# Exploring a minibinder interface on a bacterial GIY-YIG nuclease

The target is a bacterial GIY-YIG nuclease family protein, possibly just one domain of it: MHYEQISSLEEFLSQVEKRLLDPEQRVSVSFPATATAPWDADALAHANTSILKSVSGSANVYAIFTGECGEAERSLRYFGKTTRKLARQRIRNHLFRKSEQTGSKLAEVLAHTTGGGTVEIAWIEVHPESLRNYLEEELIIRHPEADWNRENGRKTNTSSEALGLALEDTAT

The starting design is a 79-residue helical minibinder: MSEEEREANRRDRNGVANALWLLELDAENQSDEVLLRFVRVAQRGAGGDEEGRRLARRAFAILRREYERRRRERARRSQ

Backbone model:
């Protein structure tokens, strides 16, 4: 079976993509030293109250970007989806707090920010909300550079070999 | 010791402490690539002051234990 209106759907996807990737739509996530020395999820959420309030009830597709300390250039890392009702929790759990949910990017965020790197996020509200599933999947397909999406899948021999070698280097 | 070096040691020590926080909670659910990132964080701490080295040894212990668990599981599956 072929969906006859696919060109309209692909146009919508391209509009969503353009907005999510627009540098003007990105919001800097704050990681103040008082909340990261040591890591304090509640203090981080408090420091980012405006972001968490803005996504709550609104965001259902989002993107995460990183930058290096002192650099203006940003790298797209991740596309994600949520229901608008759960957006606050989902975004908080990616950025600040360990949760039971799978696919969290907390480890990547923590590792990057402890090196002095930056994190930015962009989001959009799409209707009907079920389209978030199609949009996320197609955005990931279009953007293989979003390497945190690949890390949800199993990486096997290359990463395992590198890990083993790095750990042998530390054995003494 | 310069002020710049003291600040770098503090930053590297704090990075290991944060990695430990997550490793102690959730190492078994992290990909090999993420665990490798934490090895590198701990290596930076190990090159710093005594507290950084102490924290790094704890992190390496968790990372080695998880790596060996995964290696044994892979060997078992290939039989």
């Amino acid at each position: 079976m072929h969906y006859e209106q696919i060109s309209s759907l692909e146009e919508f996807l391209s509009q969503v993509e353009k907005r999510l990737l627009d540098p003007e739509q990105r919001v800097s996530v704050s990681f103040p030293a008082t909340a990261t020395a040591p890591w304090d999820a509640d203090a981080l959420a408090h420091a980012n109250t405006s972001i968490l309030k803005s996504v709550s009830g609104s965001a259902n597709v989002y993107a995460i970007f990183t930058g290096e300390c002192g650099e203006a250039e940003r790298s797209l890392r991740y596309f994600g989806k949520t229901t608008r009702k759960l957006a606050r929790q989902r975004i908080r759990n990616h950025l600040f707090r360990k949760s039971e949910q799978t696919g969290s990017k907390l480890a990547e965020v923590l590792a990057h920010t402890t090196g002095g790197g930056t994190v930015e996020i962009a989001w959009i509200e799409v209707h009907p909300e079920s389209l978030r599933n199609y949009l996320e999947e197609e955005l990931i397909i279009r953007h293989p550079e979003a390497d945190w999406n690949r890390e949800n899948g199993r990486k096997t021999n290359t990463s395992s070999e590198a890990l083993g070698l790095a750990l042998e280097d530390t054995a003494t | 010791m310069s002020e710049e070096e003291r600040e770098a040691n503090r930053r590297d020590r704090n990075g290991v402490a944060n990695a430990l926080w997550l490793l102690e909670l959730d190492a078994e659910n992290q990909s090999d690539e993420v665990l490798l990132r934490f090895v590198r964080v701990a290596q930076r701490g190990a090159g710093g002051d005594e507290e950084g080295r102490r924290l790094a040894r704890r992190a390496f212990a968790i990372l080695r234990r998880e790596y060996e668990r995964r290696r044994r599981e892979r060997a078992r599956r290939s039989q």

The site centers on two helical stretches of the target, L106 to G115 and S159 to A171, with loop residues such as A37, W39 and K98 alongside. The binder's first helix lies against the target's W39 and L110, its third against L163, L167 and T170, and its second reaches both stretches.

All structures and binding outcomes here come from computer prediction, not from measurement. Each trial mutates one binder residue in the baseline, the best design so far.

## Trial 1: V34R

V34, in the binder's second helix, rests against the target's A107 and E108. Arginine here is predicted to weaken binding sharply, and the baseline stays.

The variant finds no reliable binding pose. A long, charged side chain probably cannot fit where the compact valine sits, even with a glutamate nearby.

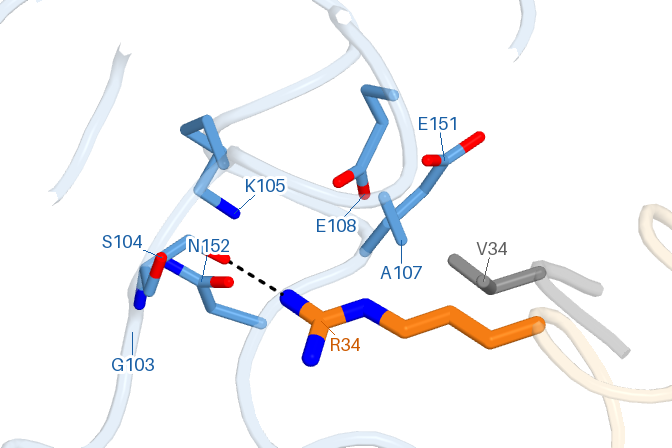
V34R near the target's A107 and E108, with the old side chain in gray, the new one in orange and target residues in blue. In every panel, a dashed line is a polar contact in that particular model; the text follows the consensus of the predictions, so the two can differ.

## Trial 2: N14I

In the binder's first helix, N14 touches the target's A37. Switching to isoleucine leaves the score essentially unchanged, so asparagine stays.

Isoleucine meets the same alanine, suggesting that this contact is indifferent to polarity.

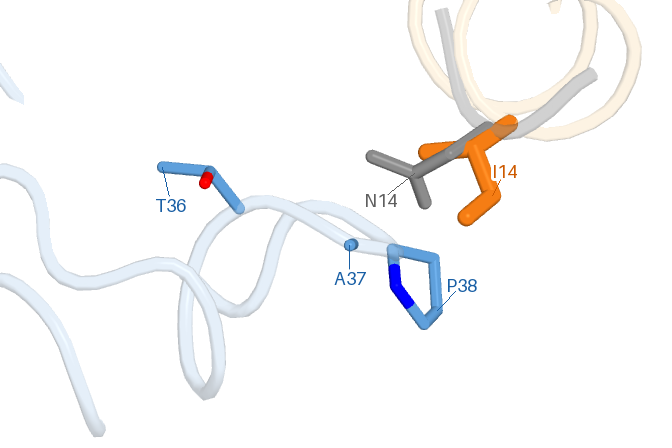
N14I beside the target's T36, A37 and P38.

## Trial 3: N29Q

N29 lies in the loop between the binder's first two helices and has no consistent contact with the target. Glutamine proves superior by the score, and N29Q joins the baseline.

Q29 makes no lasting contact either, but the interface shifts. The binder's W21 trades the target's W39 for K98, its L22 reaches L110, and its R37 forms a salt bridge with E68. Meanwhile, the binder's D26 and F38 stop packing against the target's K98 and A107, respectively. The benefit is presumably indirect, perhaps through the loop's shape.

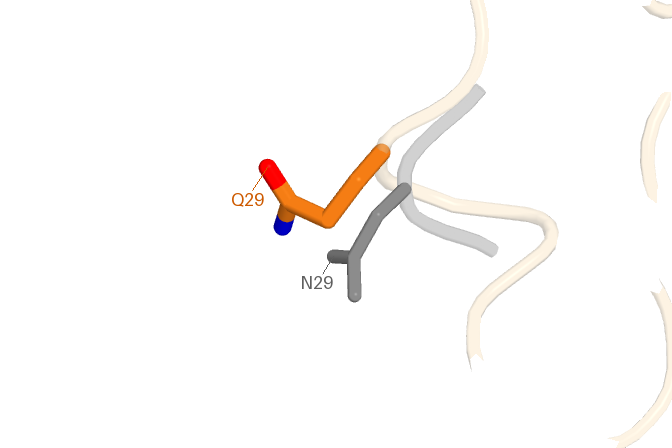
N29Q, with no target residue close enough to be drawn.

## Trial 4: D26E

D26, in the same binder loop, has no persistent target contact in this baseline. Lengthening it to glutamate is predicted to weaken binding greatly, and the mutation is dropped.

No dependable pose emerges. The charge is the same, so aspartate may help shape the loop, though the contacts offer no explanation.

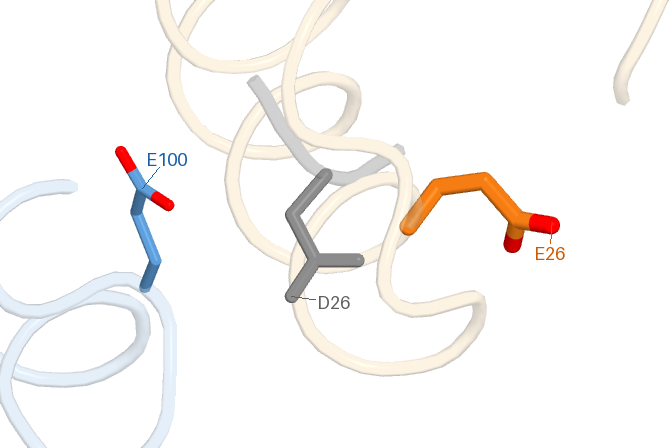
D26E laid onto the earlier design's pose, near the target's E100.

## Trial 5: V41Y

The binder's V41, in the second helix, leans on the target's T114. Replacing it with tyrosine is predicted to strengthen binding, and this becomes the baseline.

Y41 packs against the target's A111 and T114 and hydrogen-bonds to the backbone at A111 and G115. Tyrosine likely suits this helix end because its ring covers small residues while its hydroxyl reaches exposed backbone. Elsewhere, the binder's N18 gains a hydrogen bond to T114, its W21 returns from K98 to W39, and its D26 settles against K98, while its R37 loses the salt bridge to E68.

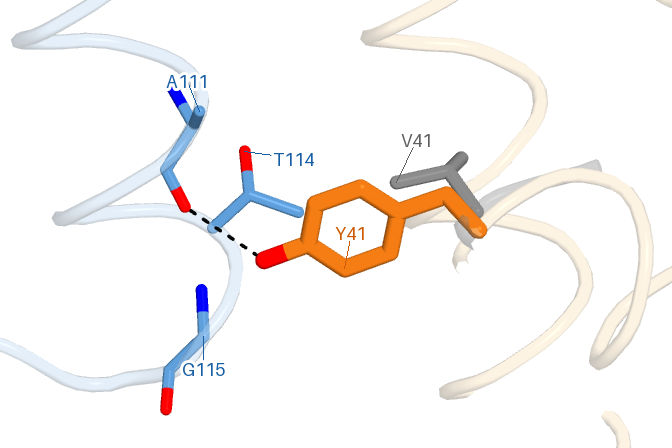
V41Y with the target's A111, T114 and G115.

## Trial 6: D26E

The binder's D26 now packs against the target's K98 and forms a salt bridge with it. In this setting, glutamate is far inferior by the score, and aspartate is retained.

E26 keeps both interactions, so the contacts do not account for the drop. Two poor results on different baselines suggest that the loop itself prefers the shorter side chain.

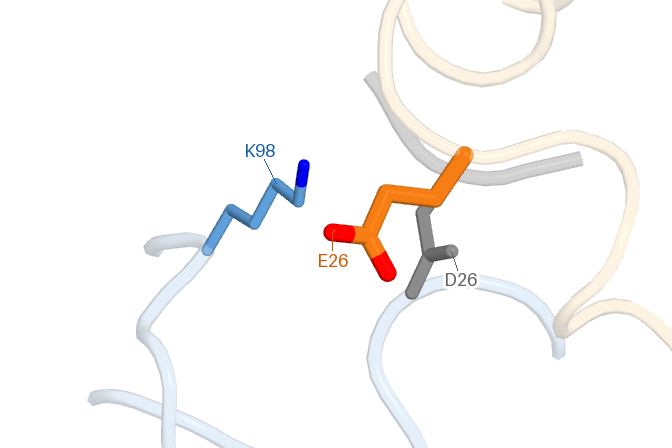
D26E beside the target's K98.

## Trial 7: Q43N

Q43, in the binder's second helix, only grazes the target's A166. Shortening it to asparagine is predicted to weaken binding substantially, so the baseline holds.

N43 brushes the target's T170 instead. The binder's V34 gains contact with A107, but its Q30 loses that contact, and its R37 loses a hydrogen bond to the A111 backbone. Asparagine's poor helix propensity may contribute, since the local contacts hardly explain so large an effect.

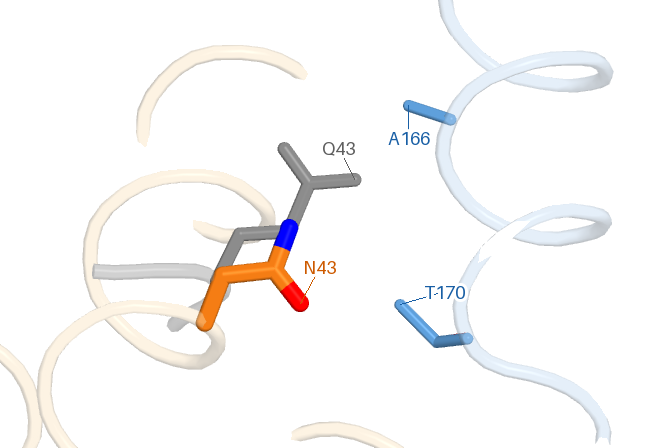
Q43N near the target's A166 and T170.

## Trial 8: E33D

Early in the binder's second helix, E33 touches and hydrogen-bonds to the target's S159. With aspartate, predicted binding is about the same, and the mutation is not kept.

D33 only skims S159, and the salt bridge between the binder's D26 and the target's K98 disappears. Neither interaction seems essential.

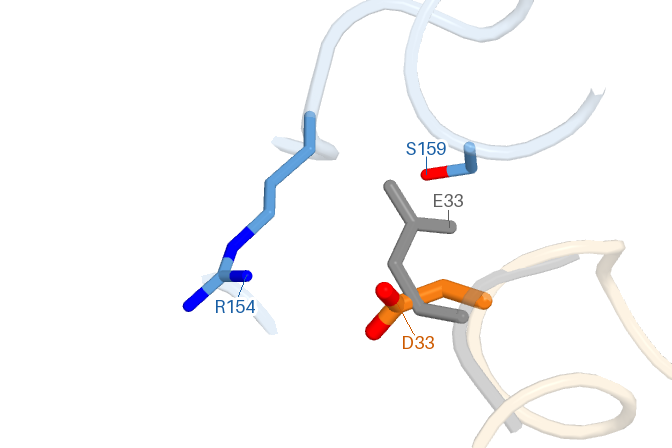
E33D near the target's R154 and S159.

## Trial 9: Q30L

The binder's loop residue Q30 sits against the target's A107. Leucine is superior by the score and is carried forward.

L30 makes only slight contact with A107, so direct packing is an unlikely cause. In the binder's second helix, E33 and R37 gain salt bridges to the target's R77 and E68, respectively, and V34 gains contact with A111. The binder's D26 lets go of K98, and its D32 leaves L163. The loop change may seat the second helix more favorably.

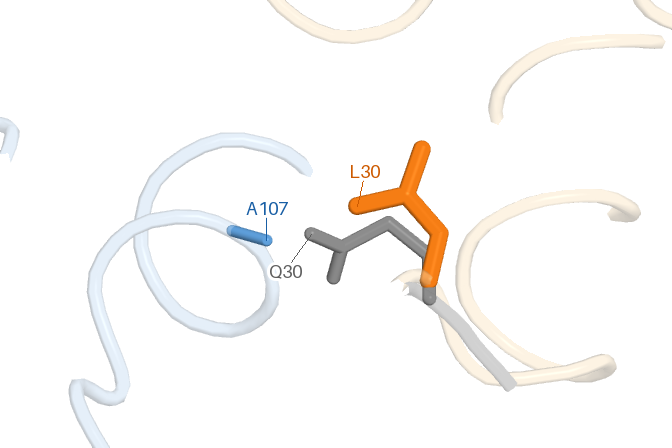
Q30L beside the target's A107.

## Trial 10: R74Y

R74, in the binder's third helix, hydrogen-bonds to the target's S160. Tyrosine makes no real difference to the score, and arginine remains.

Y74 gives up that bond and lightly touches the target's N157, which suggests the bond contributes little.

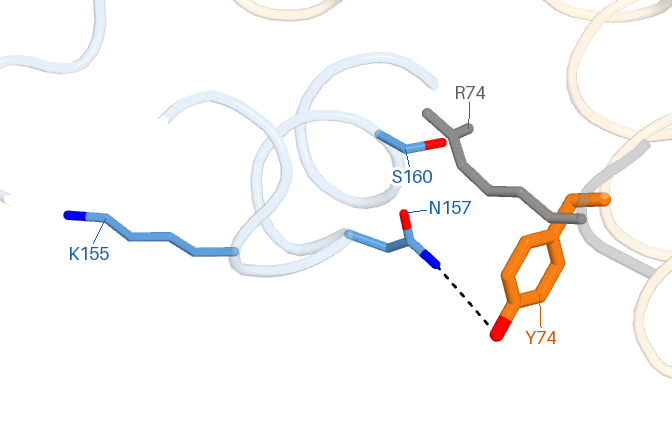
R74Y near the target's K155, N157 and S160.

## Trial 11: G15S

G15, in the binder's first helix, has a glancing contact with the target's T114. Predicted binding holds steady with serine, which is not adopted.

The contact remains marginal. There appears to be room for a small side chain, but little for it to do.

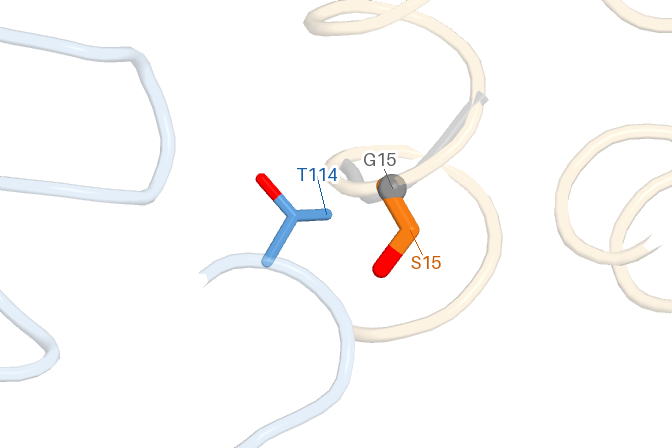
G15S beside the target's T114.

## Trial 12: N14F

The binder's N14, still against the target's A37, now becomes phenylalanine. The variant is level with the baseline by the score and is set aside.

The ring reaches the target's P38 as well as A37. As with isoleucine, a more hydrophobic side chain seems to earn nothing here.

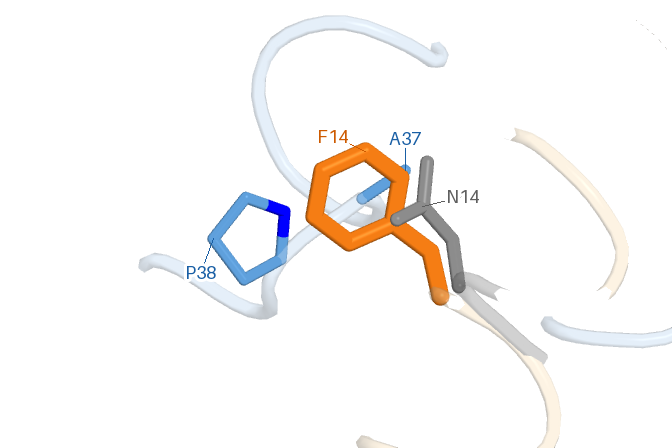
N14F with the target's A37 and P38.

## Trial 13: D32G

D32, at the start of the binder's second helix, rests on the target's S159. Removing its side chain leaves predicted binding much as it was, and the baseline is unchanged.

G32 scarcely meets S159, while the binder's V39 picks up the target's L163. Either the aspartate matters little or the new packing offsets its loss.

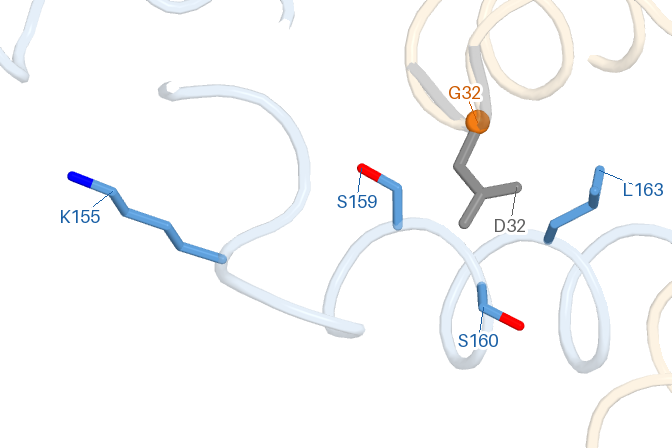
D32G near the target's S159, S160 and L163.

## Trial 14: V34L

In the current baseline, the binder's V34 nestles against the target's E108 and A111. Leucine is predicted to weaken binding, so valine stays.

L34 contacts the target's A107 and E108 but misses A111. Among other shifts, the binder's E33 loses its salt bridge to R77, while its R37 gains a hydrogen bond to the A111 backbone. Taken with the arginine result, this suggests a tight space where longer side chains displace the helix.

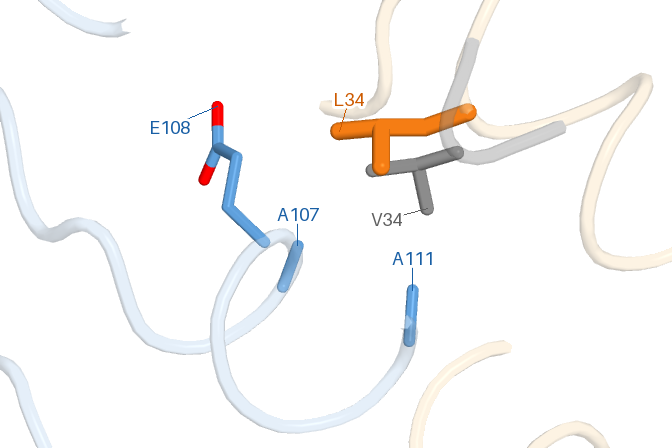
V34L with the target's A107, E108 and A111.

## Trial 15: Q43H

The binder's Q43 now lies against the target's T170. Histidine brings no appreciable change in the score, and glutamine is kept.

H43 hydrogen-bonds to the backbone of the target's A166. Its reach is closer to glutamine's than asparagine's is, which may explain the tolerance, although asparagine was tested on an earlier baseline.

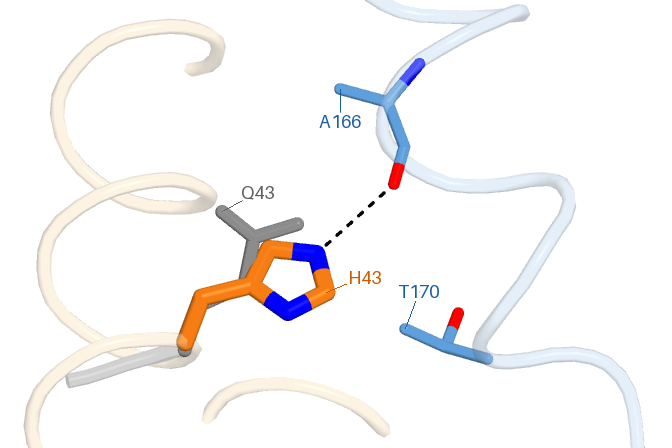
Q43H near the target's A166 and T170.

## The resulting design

The best design carries N29Q, Q30L and V41Y. It is far superior to the start by the score, and its interface is predicted with confidence.

Its sequence is: MSEEEREANRRDRNGVANALWLLELDAEQLSDEVLLRFVRYAQRGAGGDEEGRRLARRAFAILRREYERRRRERARRSQ

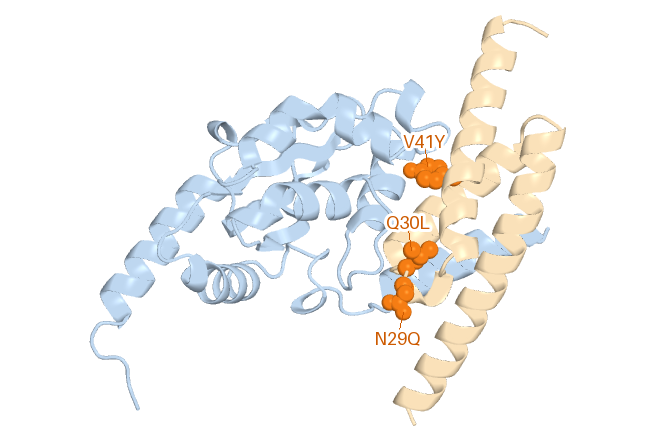
The final complex, with the target in pale blue, the binder in pale orange and side chains that differ from the start as orange spheres.

## What this target wants from a binder

The predictions favor hydrophobic cover over both helical stretches. The binder's W21, L22 and F38 gather around the target's L110, while its L35, L36, V39 and Y67 cover A162 to L167. Around these, the binder's N18 and R64 hydrogen-bond to T114 and T170, and its E33 and R37 pair with R77 and E68. Of these binder positions, only 33 was mutated, so the other roles are inferred from the modelled structure.

The clearest preferences are for tyrosine at binder position 41, reaching the target's backbone at A111 and G115, and a compact valine at 34. In the binder's loop, the predictions favor D26, Q29 and L30, apparently for indirect reasons. Position 43 accepts glutamine or histidine, and positions 14, 15, 32, 33 and 74 tolerate the substitutions tried without benefiting.

The predictions argue against arginine or leucine at 34, glutamate at 26 and asparagine at 43. Against this target, even a small change in side-chain length can carry a large predicted cost.